Engineer: The target is an NlpC/P60 domain-containing protein from Mesorhizobium: MNWAAPFVGIPDLSKGRSHAGADCWGLAMLVYREVKGLELPDYAAEYLSDRDHAEIGAIARREKAAARWRLVAEVKEFDLLLFVVARHDSHVGIHVGPGQMLHVVKDDHAKIGRYDAAPWAGRLVGAYRWVG

The starting minibinder is: MEEEFTKEEILEIAERNLRAALERIKKTGEPPSPAEILLFIVLLEHRPDSPVVREYSRYIREAQ

This is the structural model for those sequences.
């Protein structure tokens, strides 16, 4: 909606975390920082070395133990939508309104799209609210 | 009329995707993406006893 407009058009960039470029997670980080004043974890920054696998495990256990993400039955603005993709990829979008999300896919630009239509319909793992 | 996946079917797909991520990590040494990390966190909550979730947890814990 109004808060989403400034993010439309950000080009896809692997590990990007700015308006010059963002991947799906980076886009969520920008939205939360700029609109909600919240800093989501930058998981990419914590696994840039050979020790990253152990740190990723510690991150996952910390997140679960603190219940930082809550599965929600009724999706609301800003909830993250987690999808599975047939090519063994996972994808994240930010809920904007009924059937609509802000997201960016590889080699494209951030846009508002439908998650209740192909290819996203039927691939939603769930909606997750940051509580932590 | 396109039929949506059930929650269990979605979780099964998610487990398959986590398996693929684990195999990629084992082969290449490259870390998972943030979306894959969230997927793991989600599966750890919903299916903590899943063989792939347990294997993923053990592999990451044992990695140097």
């Amino acid at each position: 909606m109004n808060w989403a407009a400034p993010f439309v058009g950000i080009p896809d960039l692997s590990k990007g975390r700015s308006h010059a470029g963002a991947d799906c997670w980076g886009l969520a980080m920008l939205v939360y920082r700029e609109v909600k004043g919240l800093e989501l974890p930058d998981y990419a920054a914590e696994y840039l070395s050979d020790r990253d696998h152990a740190e990723i495990g510690a991150i996952a256990r910390r997140e679960k133990a603190a219940a930082r993400w809550r599965l929600v039955a009724e999706v609301k603005e800003f909830d993250l939508l987690l999808f599975v993709v047939a090519r063994h990829d996972s994808h994240v979008g930010i809920h904007v309104g009924p059937g609509q999300m802000l997201h960016v896919v590889k080699d494209d630009h951030a846009k508002i799209g439908r998650y209740d239509a192909a290819p996203w319909a039927g691939r939603l793992v769930g909606a997750y609210r940051w509580v932590g | 009329m396109e039929e949506e996946f059930t929650k269990e079917e979605i979780l099964e797909i998610a487990e398959r995707n986590l398996r693929a991520a684990l195999e990629r990590i084992k082969k290449t040494g490259e870390p998972p993406s943030p979306a894959e990390i969230l997927l793991f966190i989600v599966l750890l909550e919903h299916r903590p006893d899943s063989p792939v979730v347990r294997e993923y947890s053990r592999y990451i814990r044992e990695a140097q």

Analyst: Every structure and binding effect here, however plausible, is computed rather than measured.

Engineer: Does Ser33Met/Ile37Gln reduce the binder's affinity for the target?

Analyst: Yes, it is predicted to. The mutations put methionine in a loop and a polar amide in place of a hydrophobic side chain on helix 2. Neither design docks convincingly, so contacts can't explain the drop. The starting design remains the baseline.

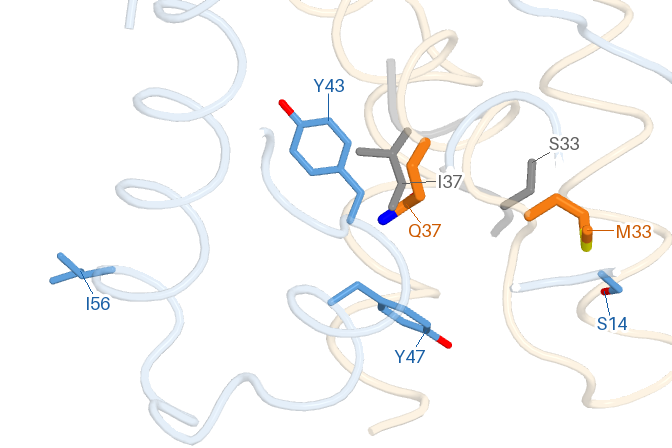
Ser33Met/Ile37Gln near target Tyr43 and Ile56, with old side chains in gray, new ones in orange and target residues in blue. Each close-up shows one of several predicted models, with close polar atoms joined by dashes; the description keeps to bonds found in a majority of the models.

Engineer: Is Glu4Asn/Arg16Phe better, worse or a tie?

Analyst: A predicted tie. Asn4, in the binder's opening loop, now rests on target Gly122, and Phe16, on helix 1, lies against target Arg87. These contacts bring no clear benefit, so neither mutation is kept.

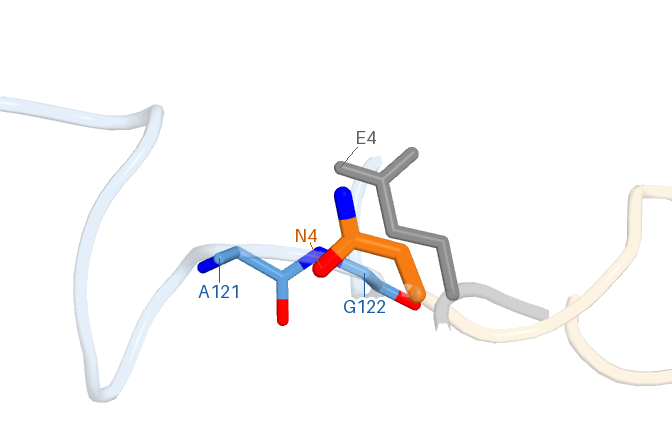
Glu4Asn beside target Ala121 and Gly122.

Engineer: Would Pro32Gln/Glu36Gln help or hurt the interaction?

Analyst: Neither, really, in the prediction. Replacing a rigid loop proline and neutralizing an acid on helix 2 leaves the binder's placement just as uncertain. The baseline stays.

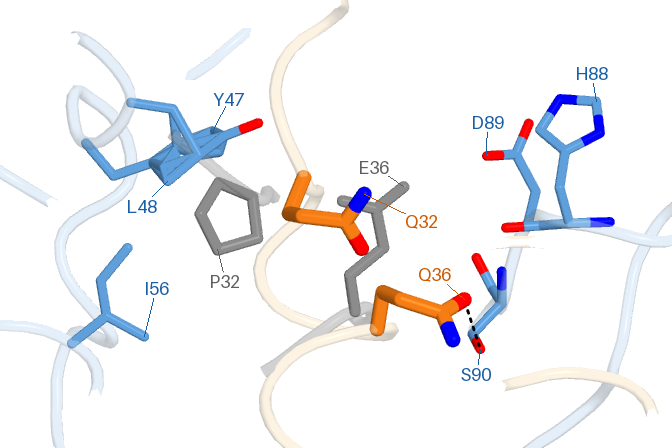
Pro32Gln/Glu36Gln with target Tyr47, Ile56 and His88.

Engineer: What consequence does Arg16Glu/Arg61Glu have for binding?

Analyst: Predicted binding becomes stronger, and the binder finds a defined position. Glu16 has no consistent partner, while Glu61, on helix 3, grazes the target's own Arg61. Swapping positive charges for negative ones may ease repulsion from the target's arginines, though I can't separate the two mutations. This becomes the baseline.

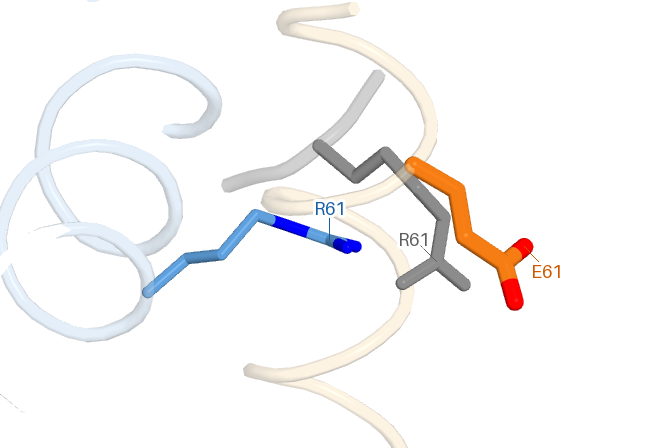
Binder Arg61Glu beside target Arg61, with the old binder overlaid on the new pose.

Engineer: What's Leu39His/Ala63Met likely to do to binding?

Analyst: It is predicted to diminish it sharply. Binder Leu39, on helix 2, sat against target Leu82, and Ala63, on helix 3, only brushed target Ala54. The variant no longer docks reliably. A polar ring may be a poor partner for that leucine, but either mutation could be responsible. Both are dropped.

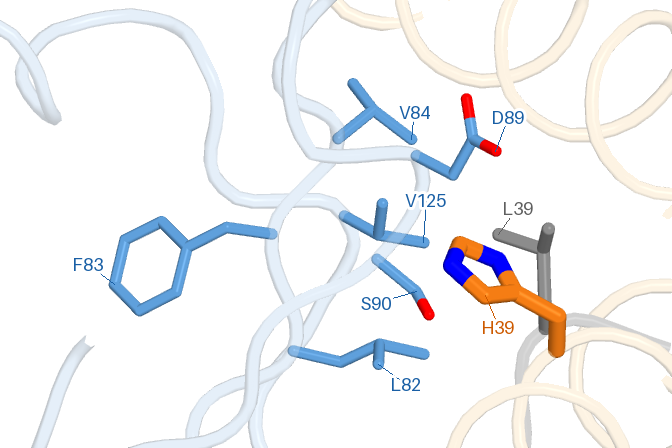
Leu39His among target Leu82, Val84 and Ser90.

Engineer: Could Ile25Met/Ile60Leu give the binder a tighter hold?

Analyst: Yes, a tighter predicted hold. Position 25, on helix 1, has no lasting target contact either way. On helix 3, Ile60 only skimmed target Gly57 and Arg61, whereas Leu60 settles against target Ile56. The binder shifts, bringing its Ile37 onto target Ile56 and its Phe40 and Ile41 onto target Ile59. Fuller burial of this hydrophobic patch plausibly explains the gain, and both mutations join the baseline.

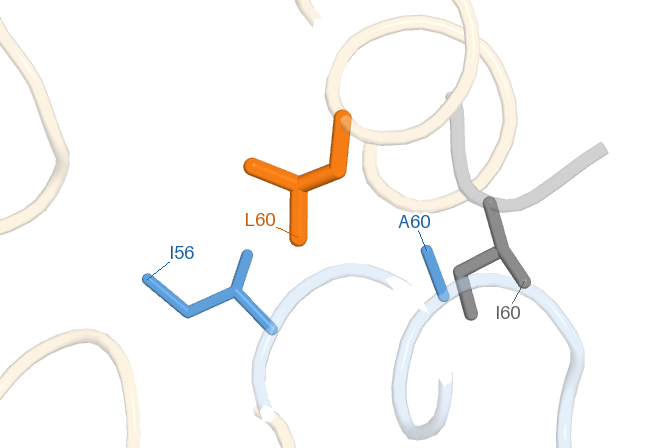
Ile60Leu near target Ile56 and Ala60, with the old binder overlaid on the new pose.

Engineer: Does Ile10Val/Ala35Ile/Ala63Met reduce affinity?

Analyst: No, it raises predicted affinity. On helix 2, Ala35 hardly reached the target, but Ile35 meets target Trp25 and Val92, perhaps filling a hydrophobic gap. On helix 1, the smaller Val10 keeps target Val125 and gives up Val84 and Arg123. Met63 has no stable partner. Binder Asn17 also gains a hydrogen bond to target Ser90, and binder Ser57 one to the backbone of target Ala60. All three mutations carry forward and share the credit.

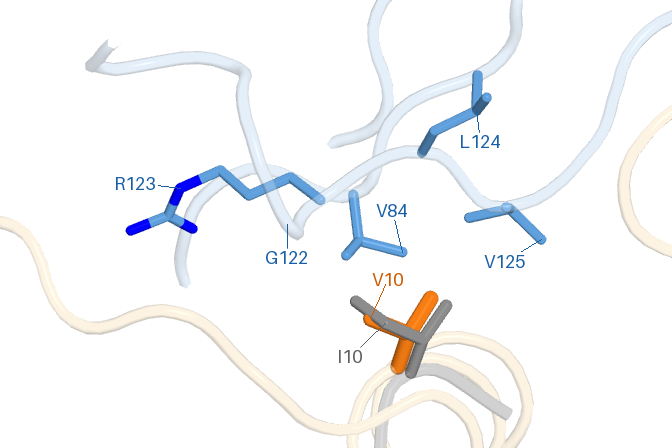
Ile10Val beside target Val84, Arg123 and Val125.

Engineer: How would you tag Phe5Leu/Asn17Gln/Leu39His: better, worse or tie?

Analyst: Worse, as modelled. Leu5, in the opening loop, touches target Arg123 as phenylalanine did. Asn17, on helix 1, hydrogen-bonded to target Ser90 and the backbone of His88 and Asp89; the longer Gln17 trades the His88 bond for bonds to Ala86 and Arg87. His39 keeps target Leu82 and adds a bond to Ser90. However, binder Phe40 leaves target Ile59, so the new polar contacts may come at the expense of hydrophobic fit. The baseline stands.

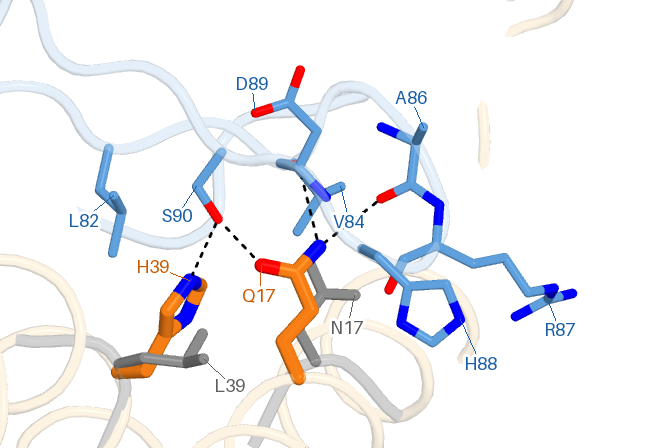
Asn17Gln/Leu39His with target Leu82 and the stretch from Ala86 to Ser90.

Engineer: Would Glu4Pro/Lys7Gln/Leu39His help or hurt?

Analyst: Hurt, the prediction says. Pro4 lies on target Gly122, where glutamate only skimmed Ala121, and Gln7, on helix 1, newly grazes target Leu124. His39 still meets target Leu82, but binder Asn17 loses target Ser90, and binder Phe40 loses target Ile59 and Ala60. His39 is again part of a setback, though never in isolation. Nothing is kept.

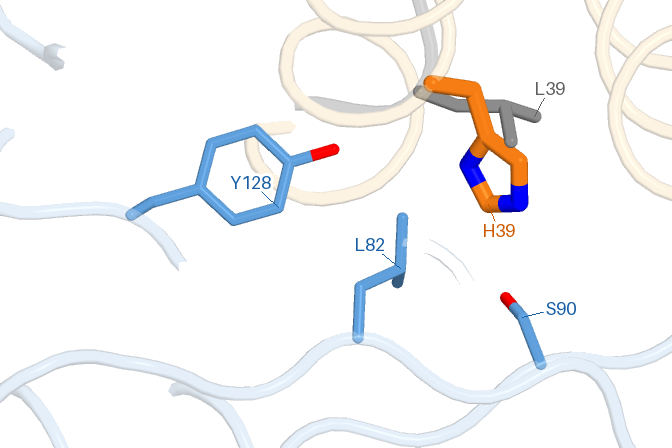
Leu39His near target Leu82, Ser90 and Tyr128.

Engineer: How does Pro34Ser/Phe40Trp affect binding?

Analyst: Predicted binding becomes much weaker. Pro34, early in helix 2, nestled against target Trp25, Asp42 and Tyr43. Serine stays there and adds hydrogen bonds, but lacks the rigid, nonpolar ring. The bulkier Trp40 keeps target Ala60 and loses Ile59, while binder Leu38 loses its backbone bond to target Tyr128. Either mutation might unseat the helix, and the baseline is unchanged.

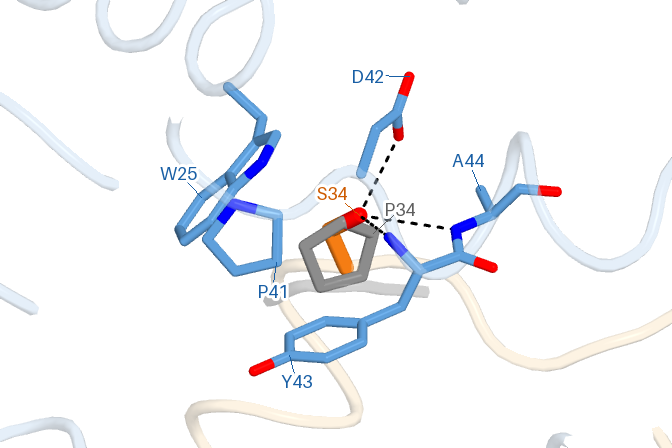
Pro34Ser against target Trp25, Asp42, Tyr43 and Ala44.

Engineer: What's Asn17Gln/Glu45Ile likely to do?

Analyst: It is expected to weaken binding. Gln17 again gives up the bond to target His88, this time reaching Val84 and Val85. Ile45, on helix 2, adds packing against target Trp69 and Tyr128 but cannot form glutamate's salt bridge with target Lys64. The binder shifts, and its Pro34 leaves target Asp42 and Tyr43. The extra packing apparently doesn't repay these losses, so neither mutation stays.

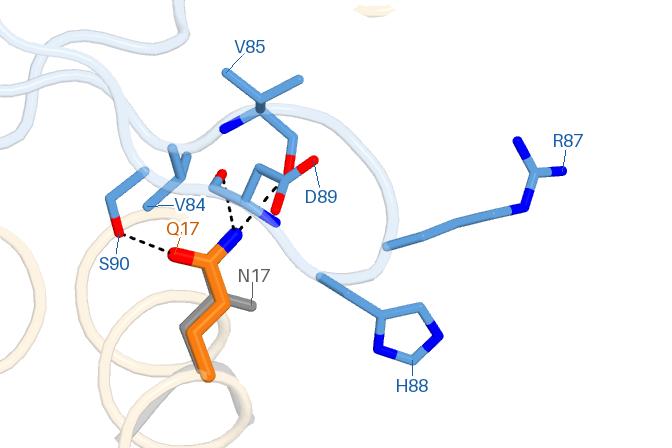
Asn17Gln with target Val84, Val85, His88 and Ser90.

Engineer: Could Ile13Trp/Glu16Ser tighten the hold?

Analyst: No, the modelled hold is looser. On helix 1, Ile13 touched target Val84, and tryptophan spreads onto Val85, Ala86 and Arg123 too. Ser16 bonds to the backbone of target Arg87, where glutamate merely brushed His88. But binder Asn17 changes backbone partners, and binder Phe40 comes off target Ile59 and Ala60. Gains on helix 1 may be pulling helix 2 out of place. The baseline holds.

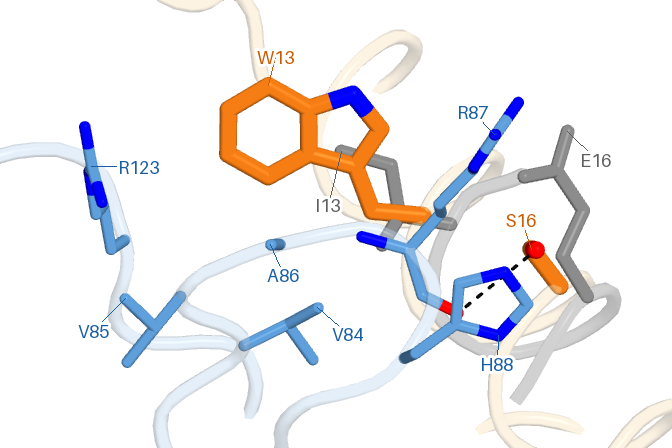
Ile13Trp/Glu16Ser along target Val84 to His88, with Arg123.

Engineer: Does Ile37Glu/Leu60Phe lower affinity?

Analyst: Yes, predicted affinity falls steeply. Glu37 still touches target Tyr43, but puts a charge where a hydrocarbon lay. Phe60 rests on target Arg61 instead of leucine's partners, Ile56 and Ala60. Binder Phe40 and Ile41 both lose target Ile59, which suggests the hydrophobic cluster has come apart. Both mutations are discarded.

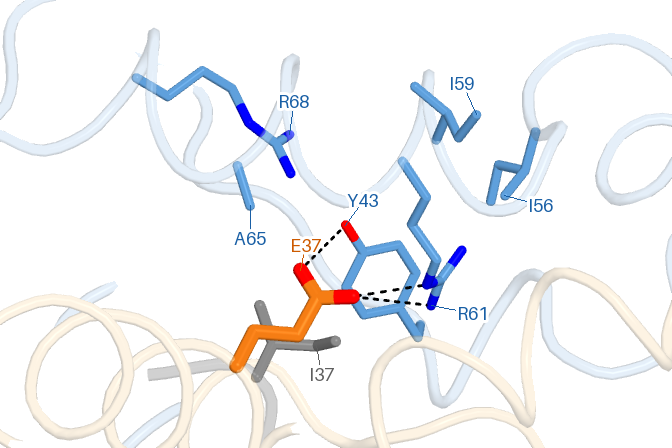
Ile37Glu near target Tyr43, Ile56 and Ile59.

Engineer: Is Pro32Leu/Leu60Ser better, worse or a tie?

Analyst: Far worse, by prediction. Leu32 packs against target Ile56, which proline only grazed. The small, polar Ser60 abandons Ile56 for target Ala54, Gly57 and a hydrogen bond to Arg61. The binder moves, separating its Leu38 from target Tyr128 and its Leu39 from target Leu82. Losing those central contacts probably outweighs the additions, and the baseline stays.

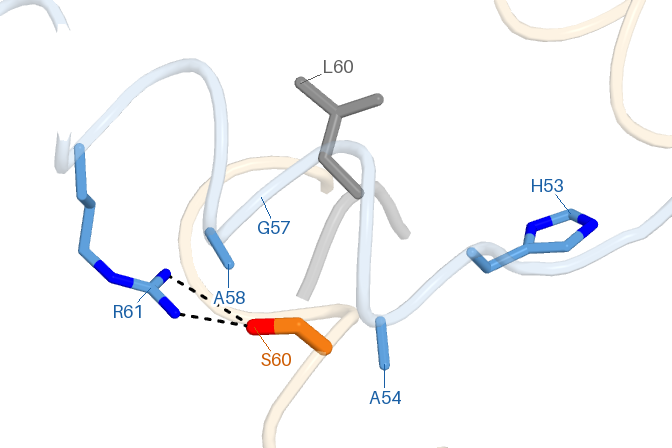
Leu60Ser near target Ala54, Gly57 and Arg61, with the old binder overlaid on the new pose.

Engineer: Would Ile35Val/Glu45Gly help or hurt?

Analyst: It is expected to hurt. The shorter Val35 keeps target Val92 and touches Ser90, but loses Trp25. Gly45 forfeits both the salt bridge to target Lys64 and the packing on Leu71, and glycine tends to destabilize helices. Binder Leu38 also loses target Tyr128. Either truncation could matter, and neither is kept.

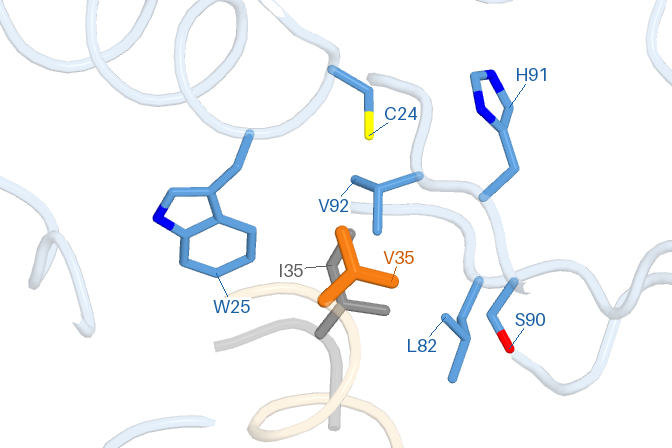
Ile35Val among target Trp25, Ser90 and Val92.

Engineer: What follows from Ile41Leu/Val42Gln?

Analyst: Predicted binding becomes weaker. Ile41, on helix 2, spanned target Ile59, Leu71 and Tyr128; the differently branched leucine meets Ala66 and Trp69 instead. Gln42 retains valine's partners, target Leu71 and Val125, and reaches further, but brings an amide onto a nonpolar surface. Binder Phe40's packing and Glu45's salt bridge also go. Shape seems to matter as well as hydrophobicity, and the baseline remains.

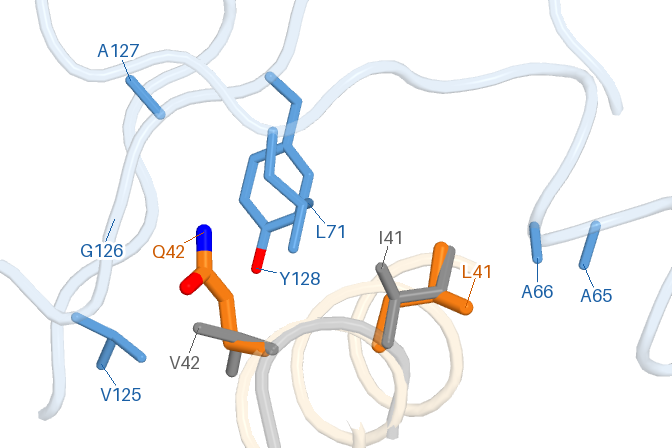
Ile41Leu/Val42Gln with target Ala66, Leu71, Val125 and Tyr128.

Engineer: What's the likely effect of Glu16His/Pro34Phe/Leu38Ile?

Analyst: Binding is predicted to be much weaker, with no trustworthy placement left. Glu16 was peripheral, but Pro34 and Leu38 both sat on target Trp25, and Leu38 also met Trp69 and Tyr128. A large ring at 34 or altered branching at 38 could spoil that fit, though I can't tell which. None carries forward.

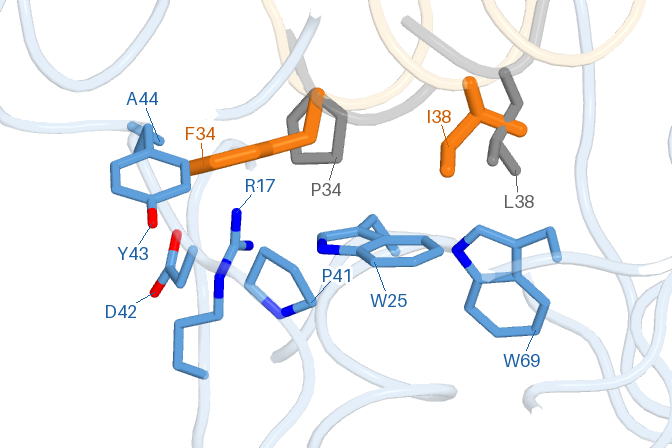
Pro34Phe/Leu38Ile near target Trp25, Tyr43 and Trp69.

Engineer: Could Ile41Phe/Ser57Ile give a tighter hold?

Analyst: No, a far looser predicted hold. Phe41 keeps target Ile59 but loses Leu71 and Tyr128. Ile57, on helix 3, touches target Ala60 but lacks the hydroxyl to bond to its backbone. Binder Phe40 loses target Ile59, and binder Pro48 its backbone bond to target Arg62. The larger side chains may crowd this region, so both are dropped.

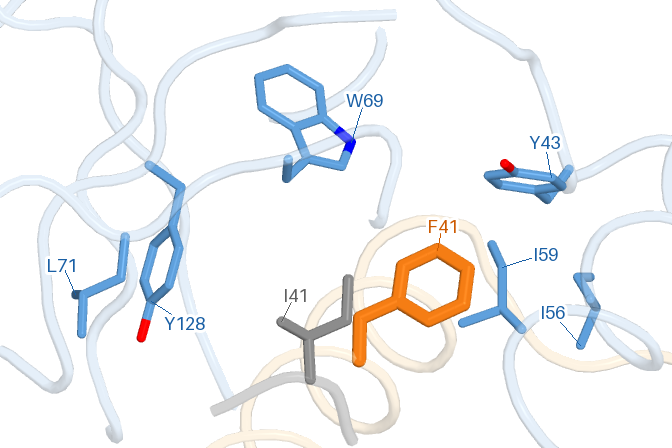
Ile41Phe among target Ile59, Leu71 and Tyr128.

Engineer: Does Leu39Phe/Leu60Lys reduce affinity?

Analyst: Yes, in the prediction. Phe39 extends from target Leu82 to Val84 and Ser90, while Lys60 leaves target Ile56 and Ala60 to lie against Arg62, a like charge. The binder shifts, and its Asn17 loses target His88 and Ser90, bonding to Ala86 and Arg87 instead. As with phenylalanine and serine at 60, the Ile56 contact goes, which may contribute. The baseline is retained.

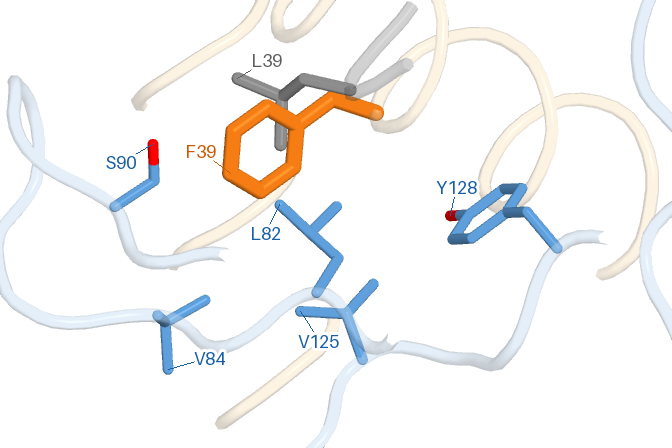
Leu39Phe near target Leu82, Val84 and Ser90.

Engineer: Which design comes out best?

Analyst: The one carrying Ile10Val/Arg16Glu/Ile25Met/Ala35Ile/Ile60Leu/Arg61Glu/Ala63Met. It is predicted to bind far better than the start, with a confidently modelled interface: MEEEFTKEEVLEIAEENLRAALERMKKTGEPPSPIEILLFIVLLEHRPDSPVVREYSRYLEEMQ

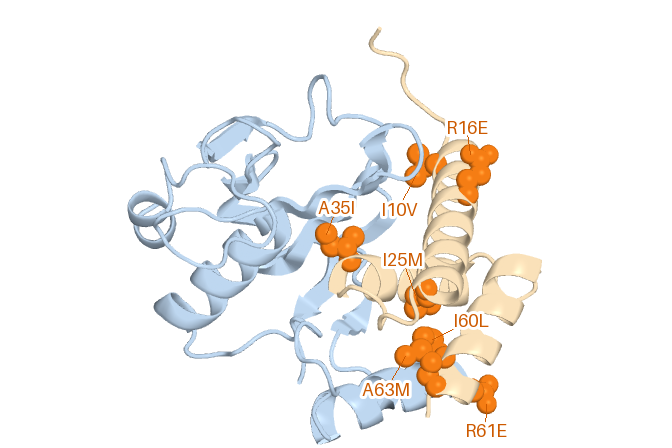
The final complex, with the target pale blue, the binder pale orange and side chains that differ from the start as orange spheres.

Engineer: So what does this target want from a binder?

Analyst: The predictions favor a closely fitted hydrophobic face on helix 2. Binder Pro34, Ile35 and Leu38 gather around target Trp25, Ile37 meets Tyr43, and Leu39 meets Leu82. Binder Phe40, Ile41 and Val42 cover target Ile59, Leu71 and Val125, while Leu60, on helix 3, covers Ile56.

Around that core, they favor specific polar side chains: a short amide at binder 17 for target His88 to Ser90, an acid at 45 for target Lys64, and a small hydroxyl at 57 for the backbone of target Ala60. Glutamates at 16 and 61 fare better than arginines, at least together.

They argue against polar or bulkier replacements in the core, against losing the salt bridge, and against new contacts that come with lifting binder Phe40 off target Ile59. Because every step combines mutations, each preference for a single position remains an inference.